Engineer: An aspartate flanked by methionines marks the helical site on our target, a putative sensory transduction regulatory protein from Pseudomonadota.

The target sequence is: MNLLQNRRVLLVEDESLVAMMAEDMLMDLGCEVVVAMHLDQALTYAQTQKFDLAVLDVNLGGPLSYPVADLLLQNGTPFLFATGYGQKGMKDDYKTVPILQKPYLEPQLAALLSQLLAEPSEGEHLSKPHRETVPNKSAQRRPLC

The starting minibinder is: SLELEREVERVAQRYFDQFYQYLIKHGVSEEDADKIAASVADYAKKEQKKYGMTLKEFRRLLWELIPAVIIALRQ

The two are predicted to dock like this:
């Protein structure tokens, strides 16, 4: 079953090569993709369009994508962060947001996005058999890159 | 088939043009970026032919190969 078929995805990524590969992966999975390559564009799209999901690079070549993440949390739009080399240091506000390390492959991307859509409305109210539902904490740091 | 060969070449050109630009942006000289992108493209196309990959399988090869080369270059 392909939960991703016909889903509208906001892809925020400033590296053209990475954006092209990720867009192609998402289209291969049946998604409609809107690509934003810098923060201003991503904010505009998140404010003016509706998306089923988003994939956010944390570092957009200087600016961080956290303002977009905040809008998506407010809107209830599920999303994941894609991170480059280095680790975490993610702000505690986002501890429950899945992280996908670059470089990632189509199955990894598909699995995380499908998990976001397979929302636990019933039997998944259990706080979480999965690690990624850890509540926010303010001890996390930004990724090094 | 000839159509598959054309499509493989088109996909390769699109991906390796972007890979070249990525290498330039990240400090690789024009000469080295050209050699690297051309070598990886040639390898990928030979693999496609050797195994008779579909276009979809070829794209998936590129999605694995290009990042692996990038990681190796960062060493």
């Amino acid at each position: 079953m392909n939960l991703l078929q016909n889903r509208r995805v906001l892809l925020v990524e400033d590296e053209s090569l990475v954006a092209m590969m990720a867009e192609d992966m998402l289209m291969d999975l049946g998604c409609e993709v809107v690509v934003a390559m810098h923060l201003d564009q991503a904010l505009t799209y998140a404010q003016t369009q509706k998306f089923d999901l988003a994939v956010l690079d944390v570092n957009l070549g200087g600016p961080l994508s956290y303002p977009v993440a905040d809008l998506l949390l407010q809107n209830g739009t599920p999303f994941l962060f894609a991170t480059g080399y280095g680790q975490k240091g993610m702000k505690d506000d986002y501890k429950t947001v899945p992280i996908l390390q670059k470089p990632y492959l189509e199955p990894q991307l598909a699995a995380l996005l499908s998990q976001l859509l397979a929302e636990p409305s019933e039997g998944e109210h259990l706080s979480k058999p999965h690690r990624e539902t850890v509540p926010n904490k303010s001890a996390q740091r930004r990724p090094l890159c | 088939s000839l159509e598959l060969e054309r499509e493989v070449e088109r996909v390769a050109q699109r991906y390796f043009d972007q890979f070249y630009q990525y290498l330039i942006k990240h400090g690789v000289s024009e000469e080295d970026a050209d050699k690297i992108a051309a070598s990886v493209a040639d390898y990928a196309k030979k693999e496609q032919k050797k195994y008779g990959m579909t276009l979809k399988e070829f794209r998936r090869l590129l999605w694995e190969l290009i990042p692996a080369v990038i990681i190796a270059l960062r060493q």

Analyst: However plausible they look, the structures and binding effects here are all computed, and none is measured.

Engineer: On the binder's first helix, Arg14 lies against target Met20 and forms a salt bridge with that aspartate, Asp24. On its third helix, Glu64 touches target Leu105. What does Arg14Ile/Glu64Leu do?

Analyst: Computed binding goes down sharply, and no reliable bound arrangement emerges. Isoleucine cannot pair with an acid, which may matter, but either mutation could be responsible.

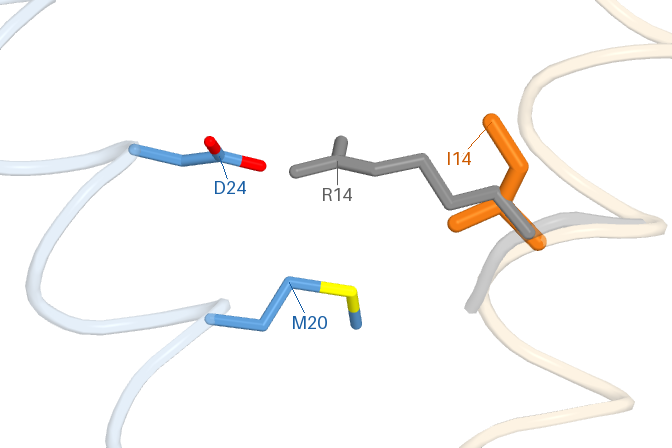
Arg14Ile is overlaid on the earlier pose, with the old side chain gray, the new one orange, and target Met20 and Asp24 blue. Throughout, dashed lines are the polar contacts of just the one model drawn; the text goes by what most predictions agree on, which may be fewer bonds.

Engineer: And Lys35Ala/Ile71Tyr? Lys35, on the second helix, has no lasting target contact, while Ile71, on the third, rests on target Pro103.

Analyst: This mutant is a better predicted binder and becomes the incumbent, the base for further mutations. Ala35 stays off the target and Tyr71 only grazes target Tyr85, so the contacts leave the gain unexplained.

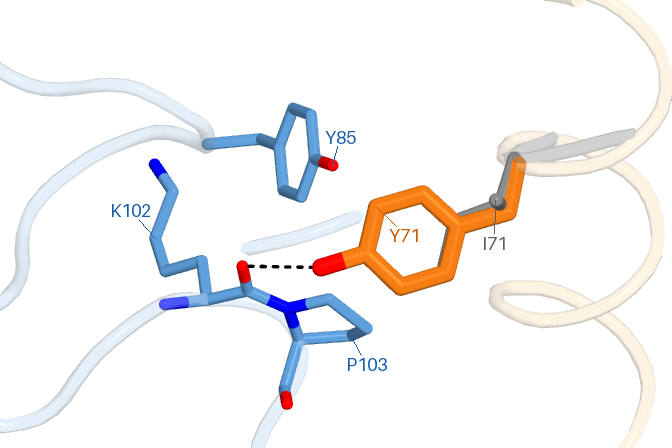
Ile71Tyr is shown with target Tyr85, Lys102 and Pro103.

Engineer: Next door, the binder's Ile70 brushes target Leu17. What about Ile70Phe?

Analyst: It is expected to hurt badly. The phenylalanine finds no steady partner, and binder His26 loses its hydrogen bond to target Glu15, although binder Lys56 gains packing against target Asp28. Perhaps the bulky ring shifts how the helices sit.

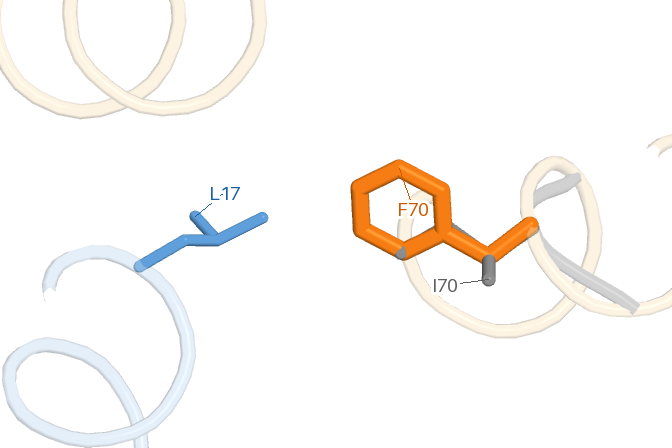
Ile70Phe appears beside target Leu17.

Engineer: Arg14Phe/His26Asn changes the binder's partners for target Asp24 and Glu15. How does it fare?

Analyst: It is predicted to impair binding severely. There is no trustworthy complex to inspect, though disturbing two polar links together is a plausible cause.

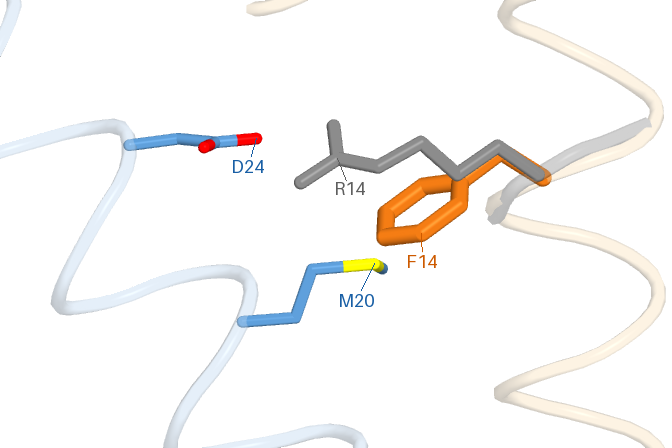
Arg14Phe is overlaid on the earlier pose near target Met20 and Asp24.

Engineer: Arg14Tyr/Phe19Asp replaces the same arginine and a first-helix phenylalanine that lightly touches target Leu17. What follows?

Analyst: A far poorer predicted binder, with no dependable placement. Losing the salt bridge could be costly, as could putting a charge beside a hydrophobic leucine.

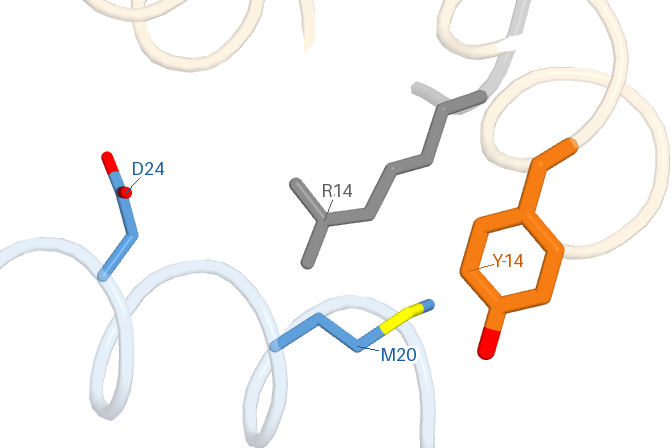
Arg14Tyr is drawn with target Met20 and Asp24.

Engineer: How about Arg14Trp/Gln18Phe? Gln18 sits a turn along from that arginine, against target Leu17 and Met20.

Analyst: Computed binding drops steeply, and the docking is uncertain. Two large neighboring rings may crowd this surface, but their effects cannot be separated.

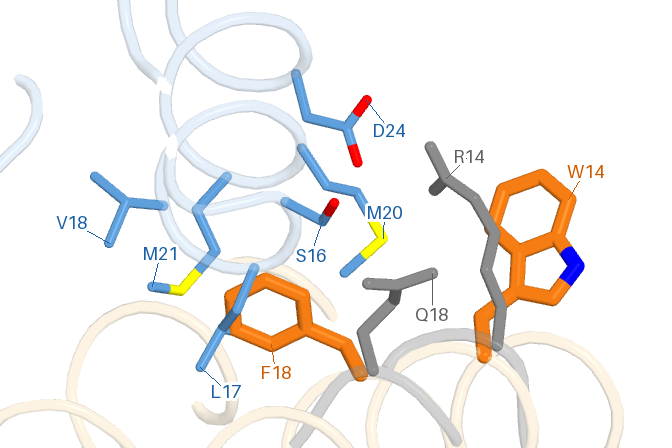
Arg14Trp/Gln18Phe is overlaid on the earlier pose by target Ser16, Leu17, Met20 and Asp24.

Engineer: Take Asp42Glu/Tyr71Ile. Asp42, on the second helix, makes no steady target contact, and Tyr71 skims target Tyr85.

Analyst: The pair is predicted to be harmful, so the incumbent stays. Ile71 settles against target Tyr85 and Pro103 while Glu42 stays clear, which offers no evident reason for the loss.

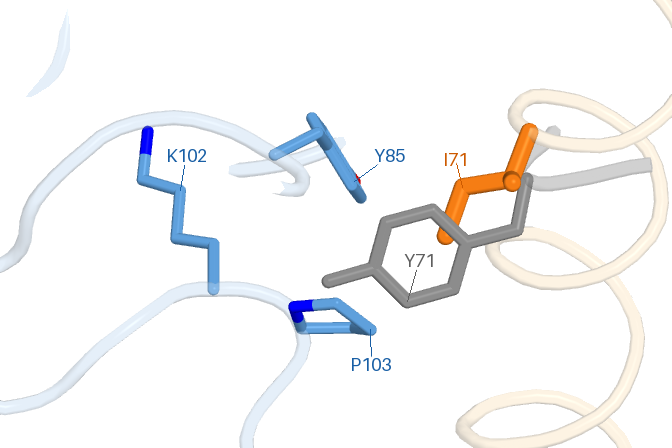
Tyr71Ile appears with target Tyr85, Lys102 and Pro103.

Engineer: The binder's Tyr15 lies over target Met20 and Met21 and hydrogen-bonds to Asp24. What does Tyr15Gly do?

Analyst: On its own it is expected to hurt greatly, leaving no convincing bound model. Glycine removes both ring and hydroxyl and tends to destabilize helices, so packing, bonding and folding may all suffer.

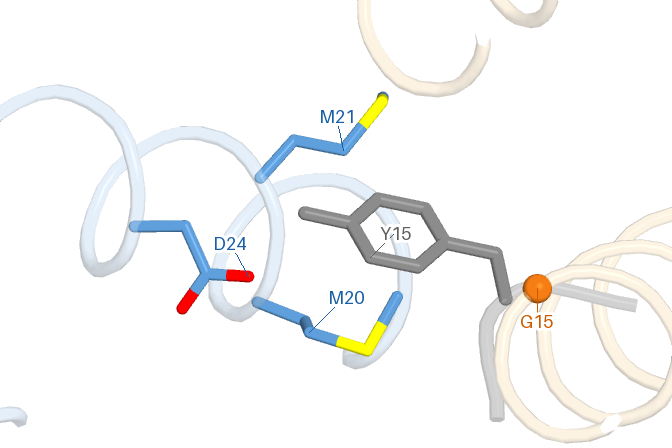
Tyr15Gly is overlaid on the earlier pose with target Met20, Met21 and Asp24.

Engineer: On the binder's third helix, Trp63 spans target Met21, Asp24, Met25, Asp28 and Glu106. What about Trp63Arg?

Analyst: Computed binding goes up, making this the incumbent. Arg63 keeps the packing on target Met21, Asp24 and Met25 and forms salt bridges with Asp28 and Glu106. Its long stem and charged tip probably suit methionines ringed by acids. Elsewhere, binder Lys56 and Arg60 give up their bridges to target Asp28, while binder Gln18 gains hydrogen bonds to target Ser16 and the Leu17 backbone.

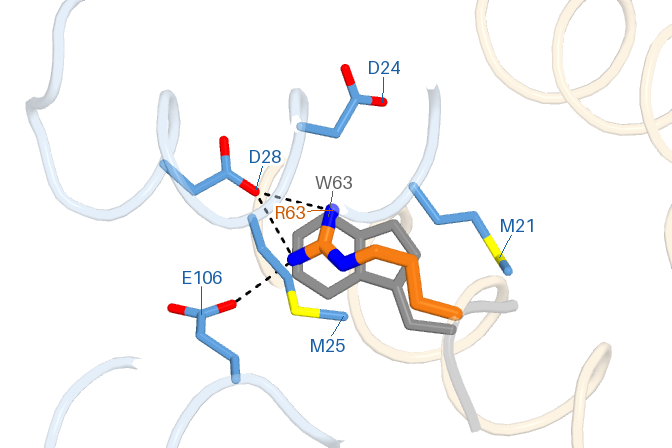
Trp63Arg is shown among target Met21, Asp24, Met25, Asp28 and Glu106.

Engineer: Suppose Gln18Glu/Arg63Phe replaces that hydrogen-bonding glutamine and the bridging arginine.

Analyst: That gives a poorer predicted binder. Phe63 still covers the methionines, and binder Pro67 now reaches target Met21, but the arginine's salt bridges vanish. Glu18 keeps the bond to target Ser16 without the one to the Leu17 backbone. Either polar loss could contribute.

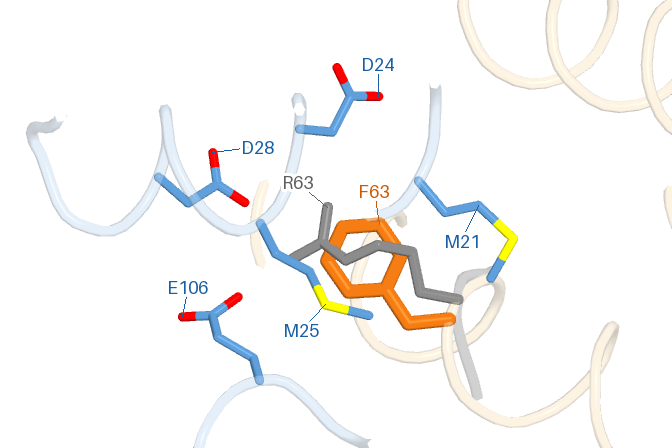
Arg63Phe is drawn with target Met21, Asp24, Met25, Asp28 and Glu106.

Engineer: And Arg14Lys/Ile66Val? Arg14 pairs with target Asp24, and Ile66, on the third helix, contacts target Leu17 and Met21.

Analyst: It is predicted to impair binding. Val66 keeps the same partners, while Lys14 touches target Met20 without bridging to Asp24. Binder Lys56 also loses a hydrogen bond to the backbone of target Asp28. Positive charge alone may be insufficient at position 14, or valine may fill its space less well.

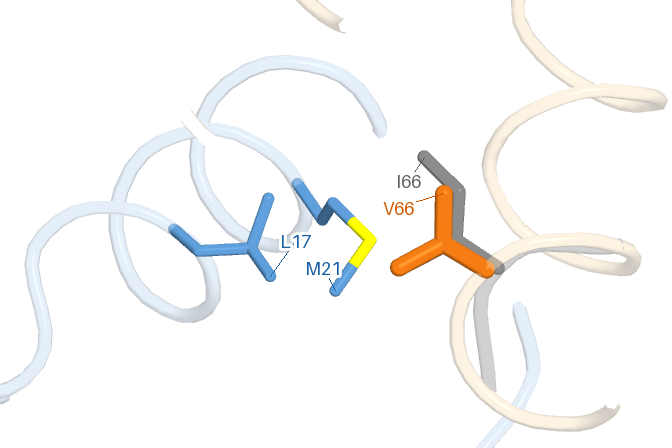
Ile66Val appears against target Leu17 and Met21.

Engineer: Near the binder's end, Arg74 has no persistent target contact. Does Arg74Gln matter?

Analyst: It is predicted to be harmless, with no gain, and is not kept. Gln74 also stays off the target, which probably explains the indifference.

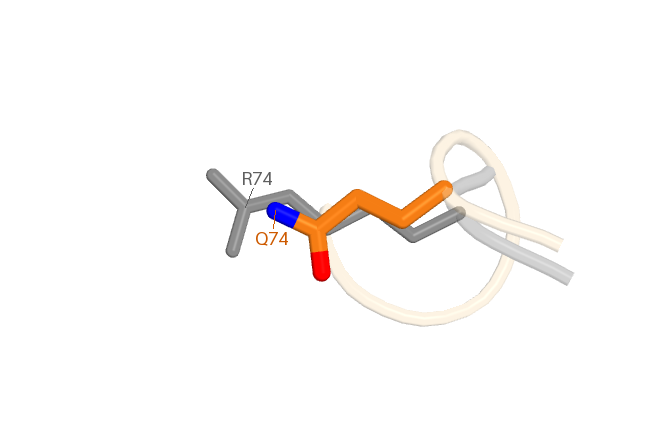
Arg74Gln is shown with no target residue near enough to draw.

Engineer: Binder Tyr71 has no steady partner in this incumbent. What about Tyr71Ile alone?

Analyst: Computed binding is about level, and tyrosine stays. Ile71 just brushes target Pro103, suggesting that neither side chain contributes much in this setting.

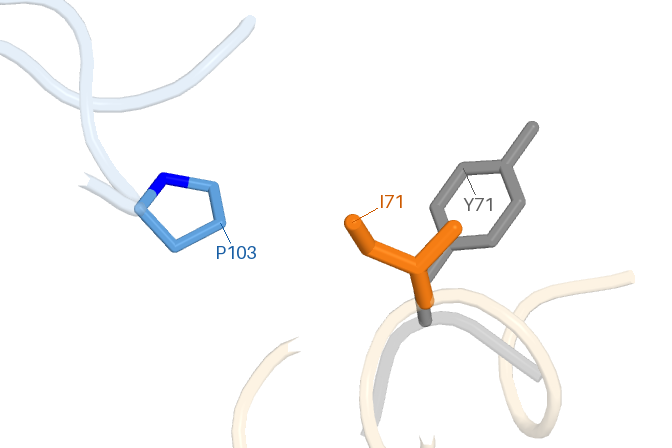
Tyr71Ile is drawn beside target Pro103.

Engineer: On the first helix, Tyr22 leans on target Glu15 and Leu17, and Lys25 forms a salt bridge with that glutamate. What does Tyr22Phe/Lys25Ile do?

Analyst: It is expected neither to help nor to hurt, so the incumbent holds. Phe22 preserves the packing, while Ile25 loses touch with the target. The hydroxyl and this salt bridge both seem dispensable.

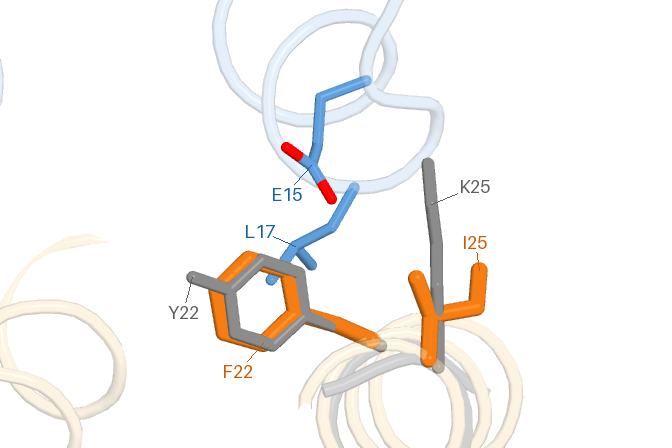
Tyr22Phe/Lys25Ile appears with target Glu15 and Leu17.

Engineer: Consider Arg14Ser/Lys56Arg. Arg14 engages target Met20 and Asp24, while Lys56, on the third helix, touches target Asp28 and bonds to its backbone.

Analyst: This mutant is predicted to be very harmful. Ser14 scarcely reaches target Met20, and binder Gln18 loses its backbone hydrogen bond. Arg56 stays against target Asp28 and bridges to Glu106 but drops the backbone bond. The new bridge apparently cannot offset those losses.

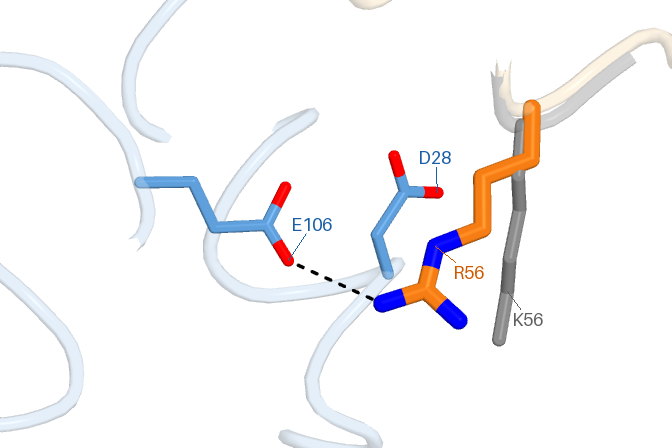
Lys56Arg is shown with target Asp28 and Glu106.

Engineer: What of Arg14His/Gln18Phe, replacing the partner of target Asp24 and the glutamine bonded to target Ser16 and Leu17?

Analyst: Computed binding hardly moves, and the incumbent remains. His14 rests on target Met20, Phe18 covers target Ser16, Leu17 and Met20, and binder Arg63 slips off target Asp24. Ring packing may compensate for the missing polar links, so arginine is not strictly required at position 14.

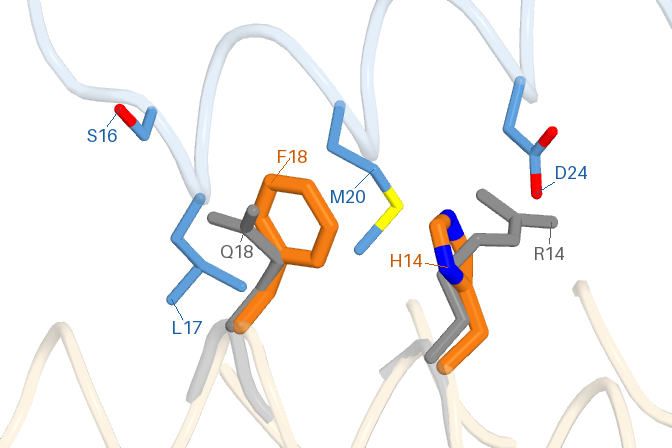
Arg14His/Gln18Phe is drawn with target Ser16, Leu17, Met20 and Asp24.

Engineer: Gln18Lys/Arg63Phe changes that same glutamine and the arginine bridging target Asp28 and Glu106. How does it compare?

Analyst: It is expected to hurt. Lys18 bonds to target Ser16 but not the Leu17 backbone, and Phe63 touches target Asp24, Met25 and Glu106 without any charge pairing. Extra packing from binder Arg59 and Pro67 seems not to make up the difference.

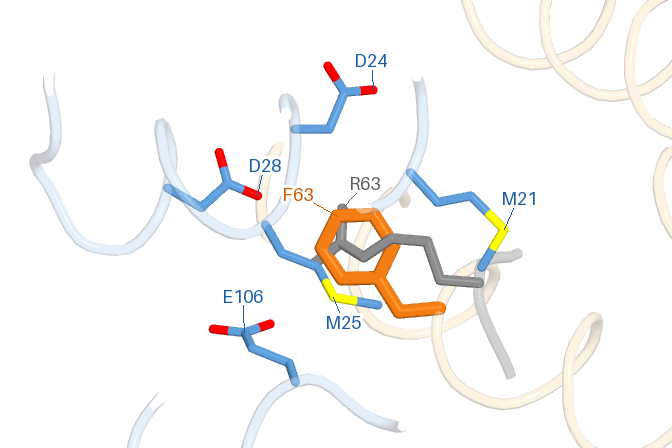
Arg63Phe appears among target Met21, Asp24, Met25, Asp28 and Glu106.

Engineer: And Pro67Ala/Tyr71Ile? Pro67 sits within the third helix against target Pro103, while Tyr71 lacks a steady contact.

Analyst: The pair is predicted to improve binding and becomes the incumbent. Ala67 meets target Pro103 and Leu105, binder Ile70 and Ile71 both reach Pro103, and binder Arg74 bonds to the backbone of target Lys102. Binder Tyr15 and Arg63 lose packing on target Met21 and Asp24, respectively. Since Tyr71Ile alone is neutral, removing proline probably matters, perhaps letting a more regular helix lie along the target loop, though the two mutations may cooperate.

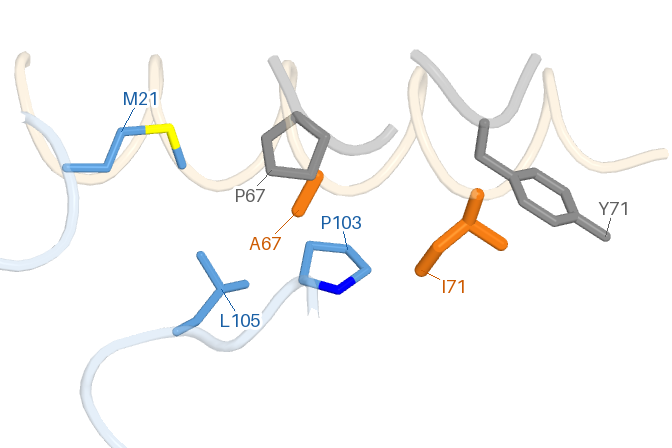
Pro67Ala/Tyr71Ile is shown with target Met21, Pro103 and Leu105.

Engineer: Binder Arg74 now has that backbone bond and also lies against target Tyr85. What does Arg74Gln do here?

Analyst: It gives a comparable predicted binder, so arginine stays. Gln74 keeps the packing and makes a backbone hydrogen bond with target Tyr85, possibly a fair exchange for the link to Lys102.

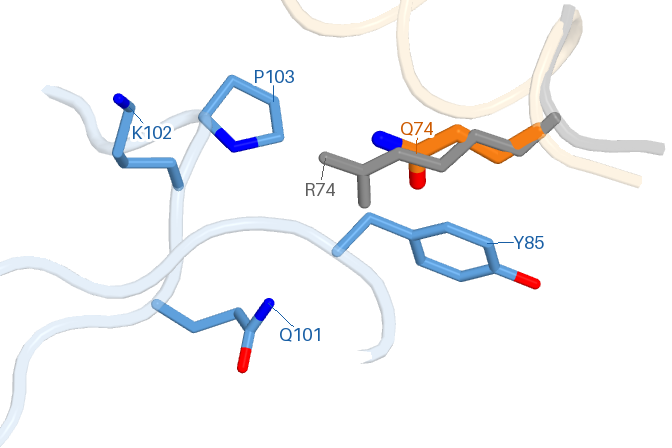
Arg74Gln is drawn with target Tyr85, Gln101, Lys102 and Pro103.

Engineer: Which design comes out best overall?

Analyst: The one carrying Lys35Ala/Trp63Arg/Pro67Ala, with position 71 back at isoleucine. It is a far better predicted binder than the start, and its interface is modelled with confidence.

Its sequence is: SLELEREVERVAQRYFDQFYQYLIKHGVSEEDADAIAASVADYAKKEQKKYGMTLKEFRRLLRELIAAVIIALRQ

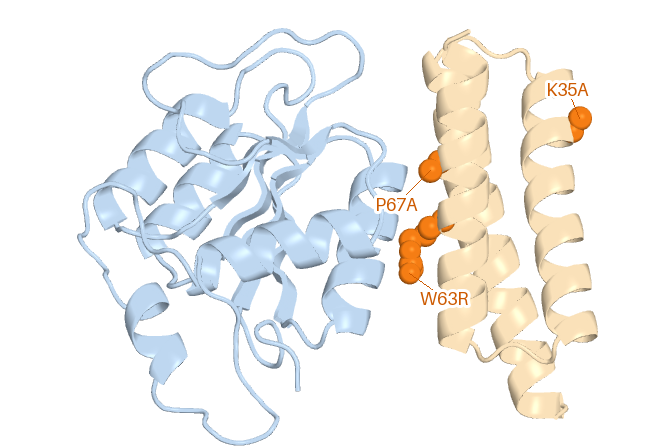
The final complex shows the target in pale blue and the binder in pale orange, with side chains that differ from the start as orange spheres.

Engineer: So what does this target want from a binder?

Analyst: The predictions favor covering its hydrophobic Leu17, Met20, Met21 and Met25 while pairing with the surrounding acids. The clearest cases are binder Tyr15, whose ring and hydroxyl engage target Met20 and Asp24, and binder Arg63, which crosses the methionines to reach target Asp28 and Glu106. Binder Arg14 and Gln18 offer a similar mix of packing and polar bonds, though histidine and phenylalanine together can stand in for them.

Along the target's Pro103 loop, the predictions favor a small, helix-friendly residue at binder position 67, with isoleucines at 70 and 71 alongside. There is latitude at the edges, where Tyr22Phe/Lys25Ile and Arg74Gln are tolerated. They argue against glycine at 15 and phenylalanine at 70. Less firmly, because the evidence comes from paired mutations, they also disfavor phenylalanine at 63, an acid at 19 and most replacements for Arg14.